Interface swaps in a nanobody designed against ClgR

The target was the transcriptional regulator ClgR from Mycobacteriales.

Target sequence: MNVALVDDPVRVGATVRALRESNGWALGKFSSVIGMSHGHLANIEAGRKRCTPEMARKIADVLGVPLAAITTGIAPEVIAG

Starting nanobody, numbered sequentially: QVQLVESGGGLVQPGGSLRLSCAASGSLFSIMNVGWYRQAPGEQRESVASMLAKGFTFYADSVKGRFTISRDNAKNTVALQMNSLKPEDTAVYYCHALLMLDDGVRKYWGQGTQVTVSS

The two are predicted to dock like this:
Amino acid sequence: MNVALVDDPVRVGATVRALRESNGWALGKFSSVIGMSHGHLANIEAGRKRCTPEMARKIADVLGVPLAAITTGIAPEVIAG
Amino acid sequence: QVQLVESGGGLVQPGGSLRLSCAASGSLFSIMNVGWYRQAPGEQRESVASMLAKGFTFYADSVKGRFTISRDNAKNTVALQMNSLKPEDTAVYYCHALLMLDDGVRKYWGQGTQVTVSS
């Protein structure tokens, strides 16, 4: 059955995109740094594919955030400071 | 180069509080993602709290509601207020800063400060 790490791929994807865009990073550059194809990252950000535990750890590491920031799928985009 | 210097660690009883501070050098602090990691003996270093350059904050599940990260770009500092401390919070805490450049990611670490929660 589903992956316990990611239980809402739309929410997780929106969080990843918000984090990437808030840092001003292009999707292609970010995908290269994390070792993922451009299309795969686009699908994850859109919620079309689930973010695996391995990819979630990689994304969190590159962004400098706790893994929970990615795995819970909560997007704190409303709070600016 | 960015240098990070932590302060504020120490010994505290369960339920107590500590405030860690990290001073950063250089002119790029305001565009860095900053945060705190910790490492207990025999464990991997883990991210505890982070704040993106734009001010978004994130916390590990184990510390949510108890720890608060803040930054002051004018003073080039980042702080971690740690309340309701538990023995499992015992670790060396490291200040961390991250800068993404065209040619890669630059990561900077402080020397670490020991936090011990014990009765």

None of these nanobodies was made or assayed, and all structures and effects on binding are predictions.

The first mutant combined Ile31Lys in CDR1, Phe56Pro in CDR2, and Met100Pro and Lys107Thr in CDR3. The parent, here the starting nanobody, had no reliable pose from which to read contacts. The mutant was predicted to bind worse and also lacked a clear pose.

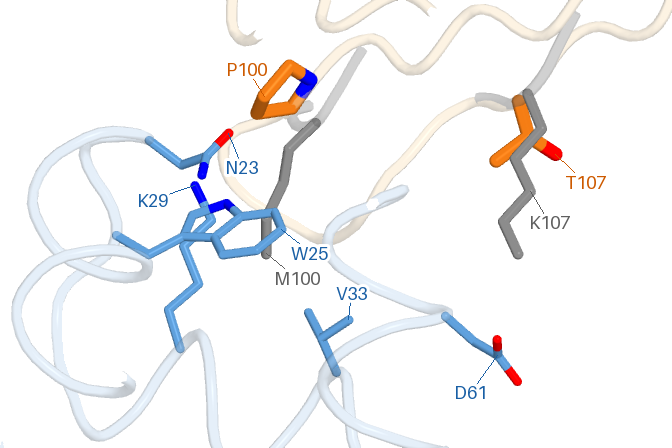
Met100Pro and Lys107Thr with target Trp25 and Asp61, showing old side chains in gray, new ones in orange and target residues in blue. Throughout, dashed lines are the polar contacts of just the one model drawn; the text goes by what most predictions agree on, which may be fewer bonds.

Asn33Phe in CDR1 and Lys54Tyr in CDR2 replaced two polar residues of the same parent with aromatics. The pair was predicted to weaken binding, and no dependable pose showed why.

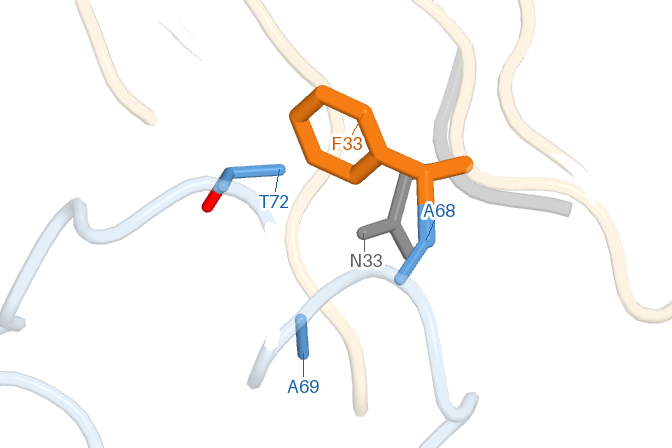
Asn33Phe with target Ala68, Ala69 and Thr72, the parent overlaid on the mutant's pose.

Ser50Phe and Phe58Tyr added a ring and a ring hydroxyl, respectively, to CDR2. This mutant was expected to be a weaker binder, and its placement remained uncertain.

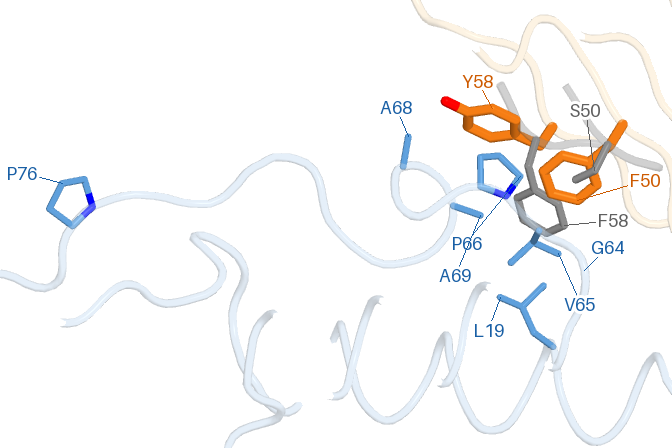
Ser50Phe and Phe58Tyr with target Leu19, Gly64, Val65 and Pro66.

Phe56Leu in CDR2 was combined with Met100Pro, Asp102Glu and Lys107Asn in CDR3. The result was predicted to bind worse, again without interpretable contacts.

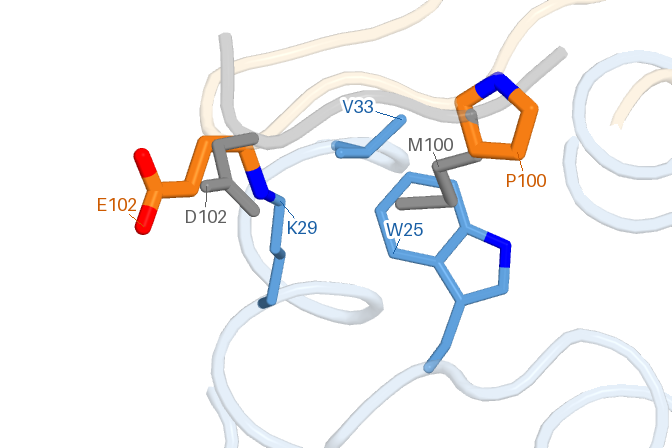
Met100Pro and Asp102Glu with target Trp25, Lys29 and Val33.

Phe56Tyr and Phe58Tyr made CDR2 more polar, while Leu101Thr and Asp103Pro altered CDR3. These swaps were predicted to weaken binding and left the pose unresolved.

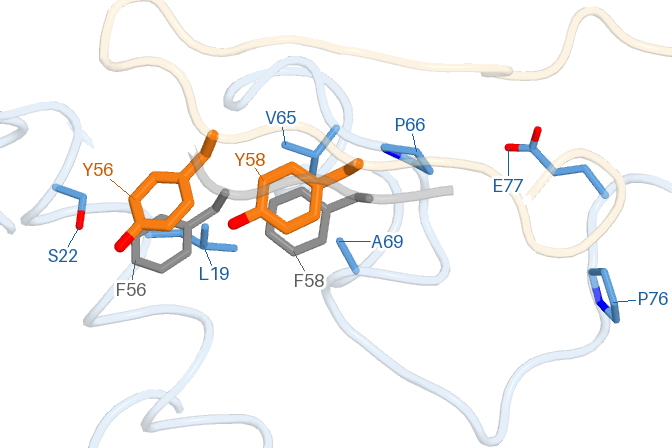
Phe56Tyr and Phe58Tyr with target Leu19, Ser22, Val65 and Pro66.

Leu52Tyr in CDR2 and Met100Phe in CDR3 exchanged flexible hydrophobic side chains for rings. The mutant was expected to be a weaker binder and could not be placed reliably, so the starting nanobody remained the parent.

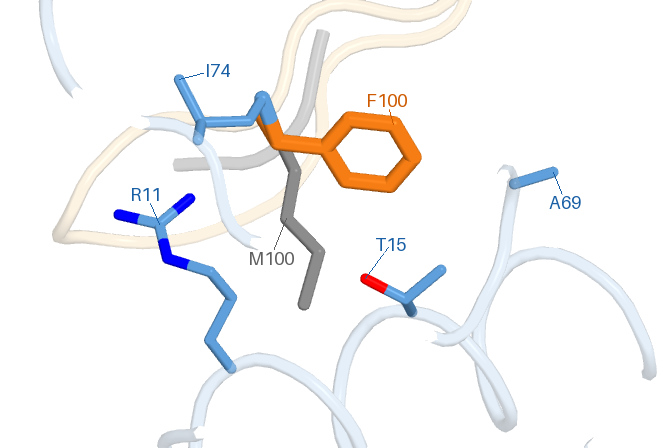
Met100Phe with target Arg11, Thr15, Ala69 and Ile74, the parent overlaid on the mutant's pose.

Val105Ile and Lys107Arg were conservative swaps at CDR3 positions whose contacts were unknown. They were predicted to strengthen binding and were carried forward. A defined pose emerged, with Ile105 against target Trp25 and Val33. Arg107 lay against target Asp61, forming a salt bridge to its side chain and a hydrogen bond to its backbone. Arginine's multiple donors and isoleucine's extra carbon may together have anchored the loop.

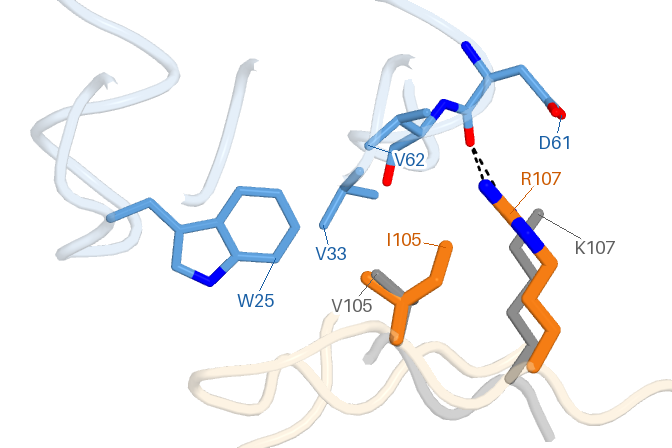
Val105Ile and Lys107Arg with target Trp25, Val33, Asp61 and Val62.

Gly104His changed a CDR3 residue with no stable contact, and Arg107Glu reversed the charge facing target Asp61. This mutant was predicted to bind far worse. The defined pose was lost, plausibly in part because the two carboxylates repelled each other.

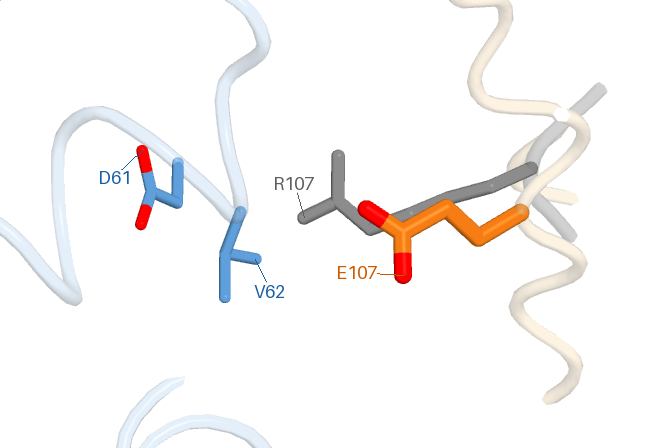
Arg107Glu with target Asp61 and Val62.

Phe58Tyr modified a CDR2 ring resting on target Leu19, Val65, Pro66 and Ala69. In CDR3, Leu98Phe enlarged a residue that grazed target residues 61 to 64, while Leu101Val and Gly104Val changed positions without steady contacts. A much weaker binder was expected, and no reliable pose remained. A hydroxyl on a hydrophobic patch or crowding at position 98 could have been responsible.

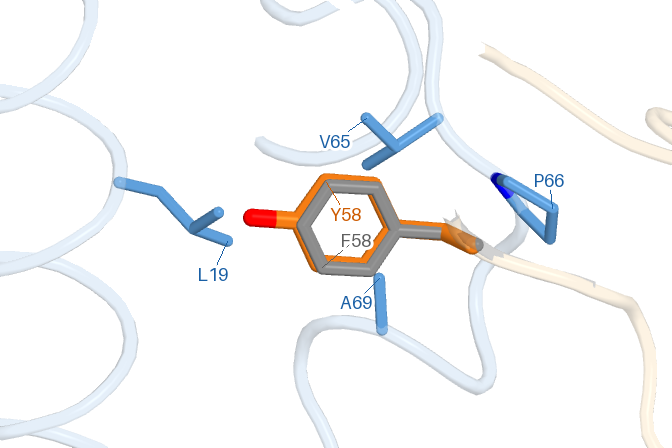
Phe58Tyr overlaid on the parent's pose, with target Leu19, Val65, Pro66 and Ala69.

Thr57Ala trimmed a CDR2 residue with no lasting contact, and Met100Arg replaced a CDR3 side chain lying against target Asn23 and Trp25. The mutant was predicted to bind far better and became the parent. Arg100 packed against target Gly24 and Trp25 and hydrogen-bonded to the backbone of Asn23 and Gly24. A target helix ends there, and its exposed carbonyls probably suited a long, positive side chain. Ala57 made no steady contact, although an indirect contribution was possible.

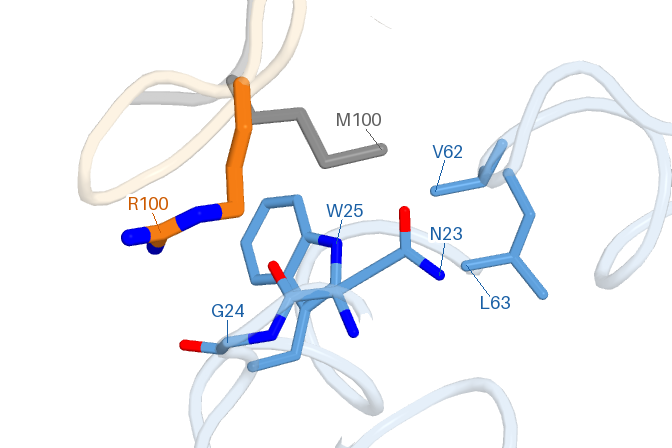
Met100Arg with target Asn23, Gly24 and Trp25.

Phe56Ile replaced a ring touching target Val78 and Ile79, and Arg107Ser shortened the partner of target Asp61. Together they were predicted to weaken binding greatly. Neither new residue held a contact, and the missing salt bridge was a likely cost.

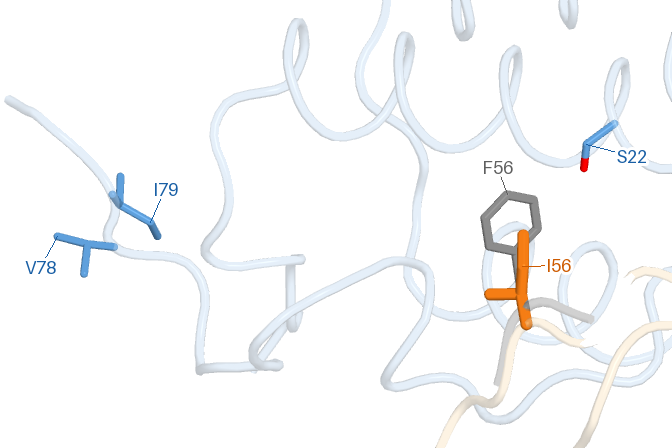
Phe56Ile with target Ser22, Val78 and Ile79.

Phe56Leu changed the same ring, alongside Leu101Pro at a residue that brushed target Trp25. This mutant was predicted to bind worse. Leu56 reached only target Ile79, and Pro101 had no stable contact. Proline may have constrained CDR3 unfavorably, though the two effects could not be separated.

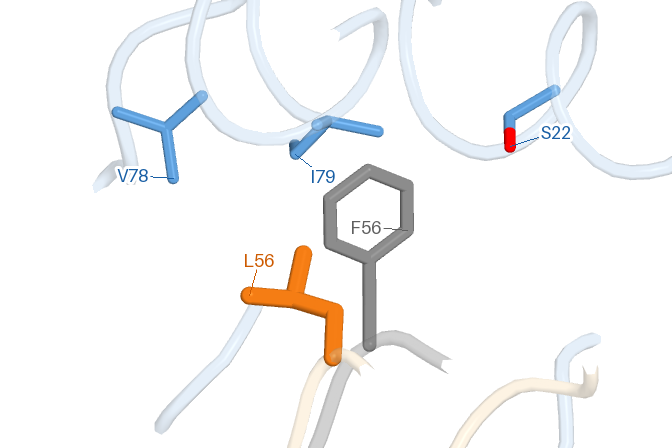
Phe56Leu with target Ser22, Val78 and Ile79.

Lys54Gln neutralized a CDR2 residue lying against target Ser22, and Leu101Trp enlarged the side chain skimming target Trp25. The pair was expected to give a weaker binder. Trp101 made no steady contact, yet Gln54 hydrogen-bonded to the Ser22 backbone and binder Asp103 gained a salt bridge to target Lys29. The contacts did not explain the outcome.

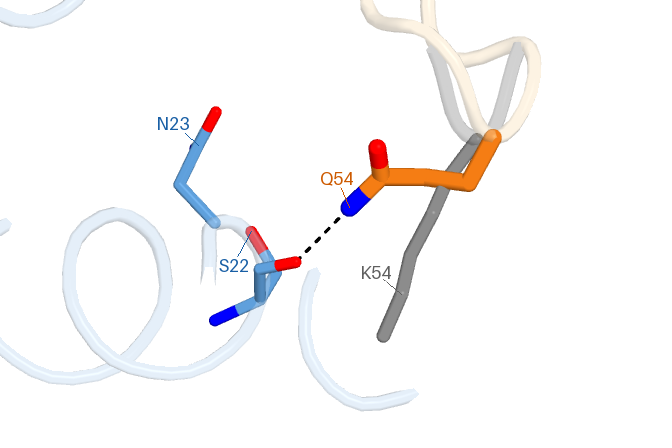
Lys54Gln with target Ser22 and Asn23.

Asn33Leu, Ser50Trp, Phe56Leu and Arg107Phe were made together. In the parent, Asn33 hydrogen-bonded to target Asn23 and the Leu63 backbone, and Ser50 to the target Gly64 backbone. Phe56 met target Val78 and Ile79, and Arg107 held target Asp61. The mutant was predicted to bind much worse and had no dependable pose, probably because three polar anchors gave way to hydrophobic groups.

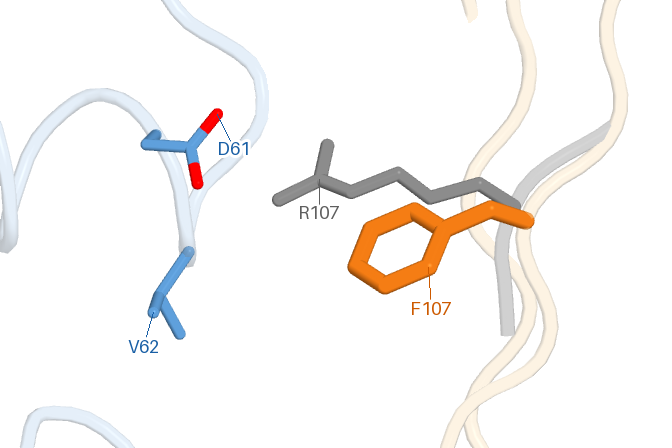
Arg107Phe overlaid on the parent's pose, with target Asp61 and Val62.

Leu98Phe and Gly104Glu enlarged two CDR3 residues in light contact with the target, the first at residues 61 to 64 and the second at Trp25 and Val33. They were predicted to weaken binding sharply. As in the earlier Phe98 mutant, the pose was lost, suggesting too little room for a ring, although both mutants also changed position 104.

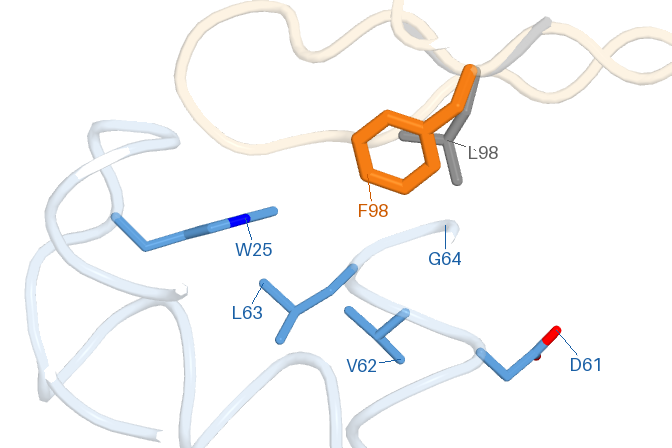
Leu98Phe with target Trp25, Asp61, Val62, Leu63 and Gly64.

Ser50Ala and Leu52Ile in CDR2 were joined by Leu98Ile and Arg106Leu in CDR3. Ser50 had bonded to the target Gly64 backbone, Leu52 had grazed target Ser22, Asn23, Leu63 and Val65, and Leu98 had skimmed target residues 61 to 64. Arg106 had no steady partner. Expected to be a stronger binder, this mutant became the parent. Ala50 now rested on target Val65 and Ile52 on target Asn23, while contacts at positions 98 and 106 were unchanged. Binder Asp103 gained a salt bridge to target Lys29, and Arg107 lost its packing against target Asp61 but kept its polar bonds. A closer CDR2 fit may have outweighed the lost hydrogen bond.

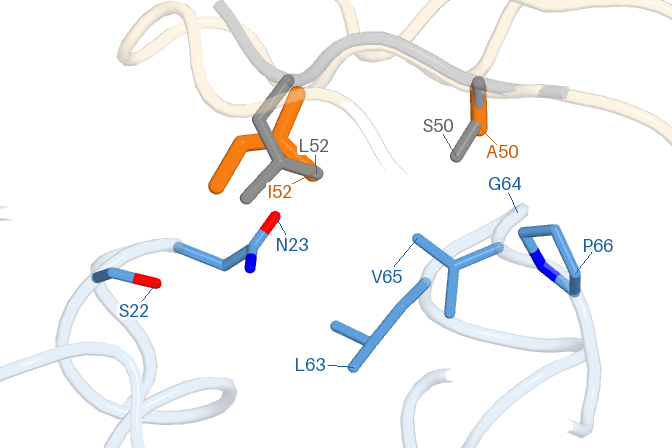
Ser50Ala and Leu52Ile with target Asn23, Gly64 and Val65.

Leu28Thr, at a CDR1 position without stable contacts, was combined with Phe56Glu, Arg100Lys and Gly104Thr. In this parent Phe56 touched target Ile79 and Ala80, Arg100 engaged target residues 23 to 25, and Gly104 brushed target Trp25 and Val33. The mutant was predicted to bind better, and all four swaps were kept. Thr28 and Glu56 had no steady contacts, and Thr104 touched as lightly as glycine had. Lys100 stayed against target Gly24 and Trp25 without the backbone hydrogen bonds. These contacts did not account for the gain, but suggested that those bonds and the Phe56 ring were dispensable.

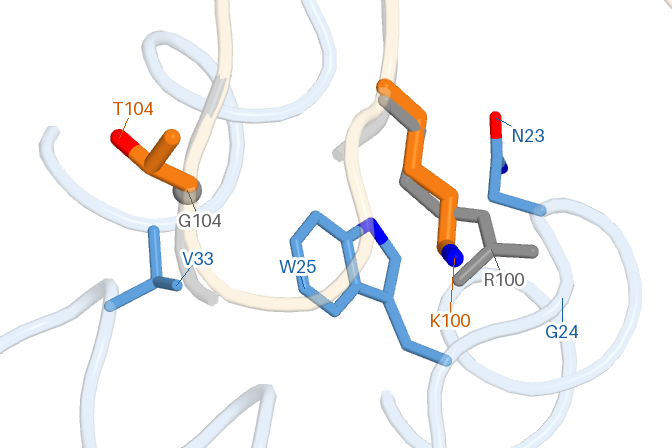
Arg100Lys and Gly104Thr with target Asn23, Gly24, Trp25 and Val33.

Leu101Asp, Asp103Tyr, Ile105Met and Arg107Ser all fell in CDR3. Leu101 had grazed target Trp25, Ile105 had lain against target Trp25 and Val62, and Asp103 and Arg107 had paired with target Lys29 and Asp61, respectively. The swaps were predicted to weaken binding greatly. Asp101 and Met105 kept similar contacts, but Tyr103 only packed against Lys29, Ser107 had no steady partner, and binder Lys100 lost contact with target Gly24. Removal of two salt bridges was the likeliest cause.

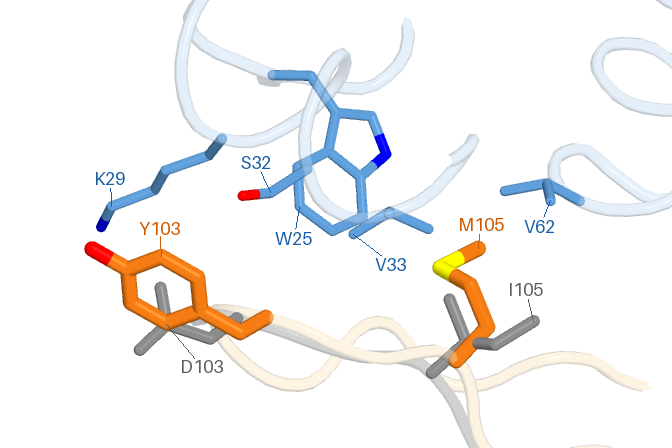
Asp103Tyr and Ile105Met with target Trp25, Lys29 and Val62.

The best design overall carried Leu28Thr, Ser50Ala, Leu52Ile, Phe56Glu, Thr57Ala, Leu98Ile, Met100Lys, Gly104Thr, Val105Ile, Arg106Leu and Lys107Arg. It had a confidently modelled interface and was predicted to bind far better than the starting nanobody.

Final sequence: QVQLVESGGGLVQPGGSLRLSCAASGSTFSIMNVGWYRQAPGEQRESVAAMIAKGEAFYADSVKGRFTISRDNAKNTVALQMNSLKPEDTAVYYCHAILKLDDTILRYWGQGTQVTVSS

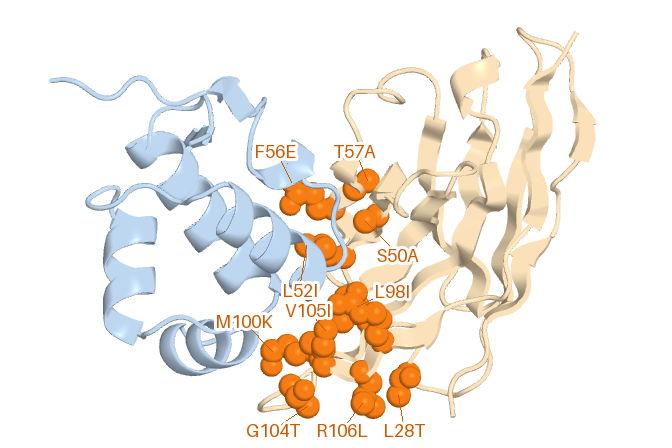
The final complex, with the target in pale blue, the nanobody in pale orange and side chains that differ from the start as orange spheres.

Against ClgR, the predictions favored a CDR3 that combined complementary charges with compact packing. Binder Arg107 paired with target Asp61, and the acidic Asp102 and Asp103 with target Lys29. A long, positive side chain at position 100 covered target Gly24 and Trp25, while the aliphatic Ile105 met target Trp25 and Val62, and Ile98 met target Leu63. Outside CDR3, the preferred design kept polar Asn33 for hydrogen bonds to target Asn23 and the Leu63 backbone. It laid Phe58 across the target's hydrophobic Leu19, Val65, Pro66 and Ala69, with the binder's small Ala50 and framework Ser47 alongside.

The predictions disfavored mutants that replaced Arg107, put aromatic rings at binder positions 33, 50 or 98, placed tyrosine at 58, or introduced proline into CDR3. Because every mutant carried several swaps, each of these preferences remained an inference.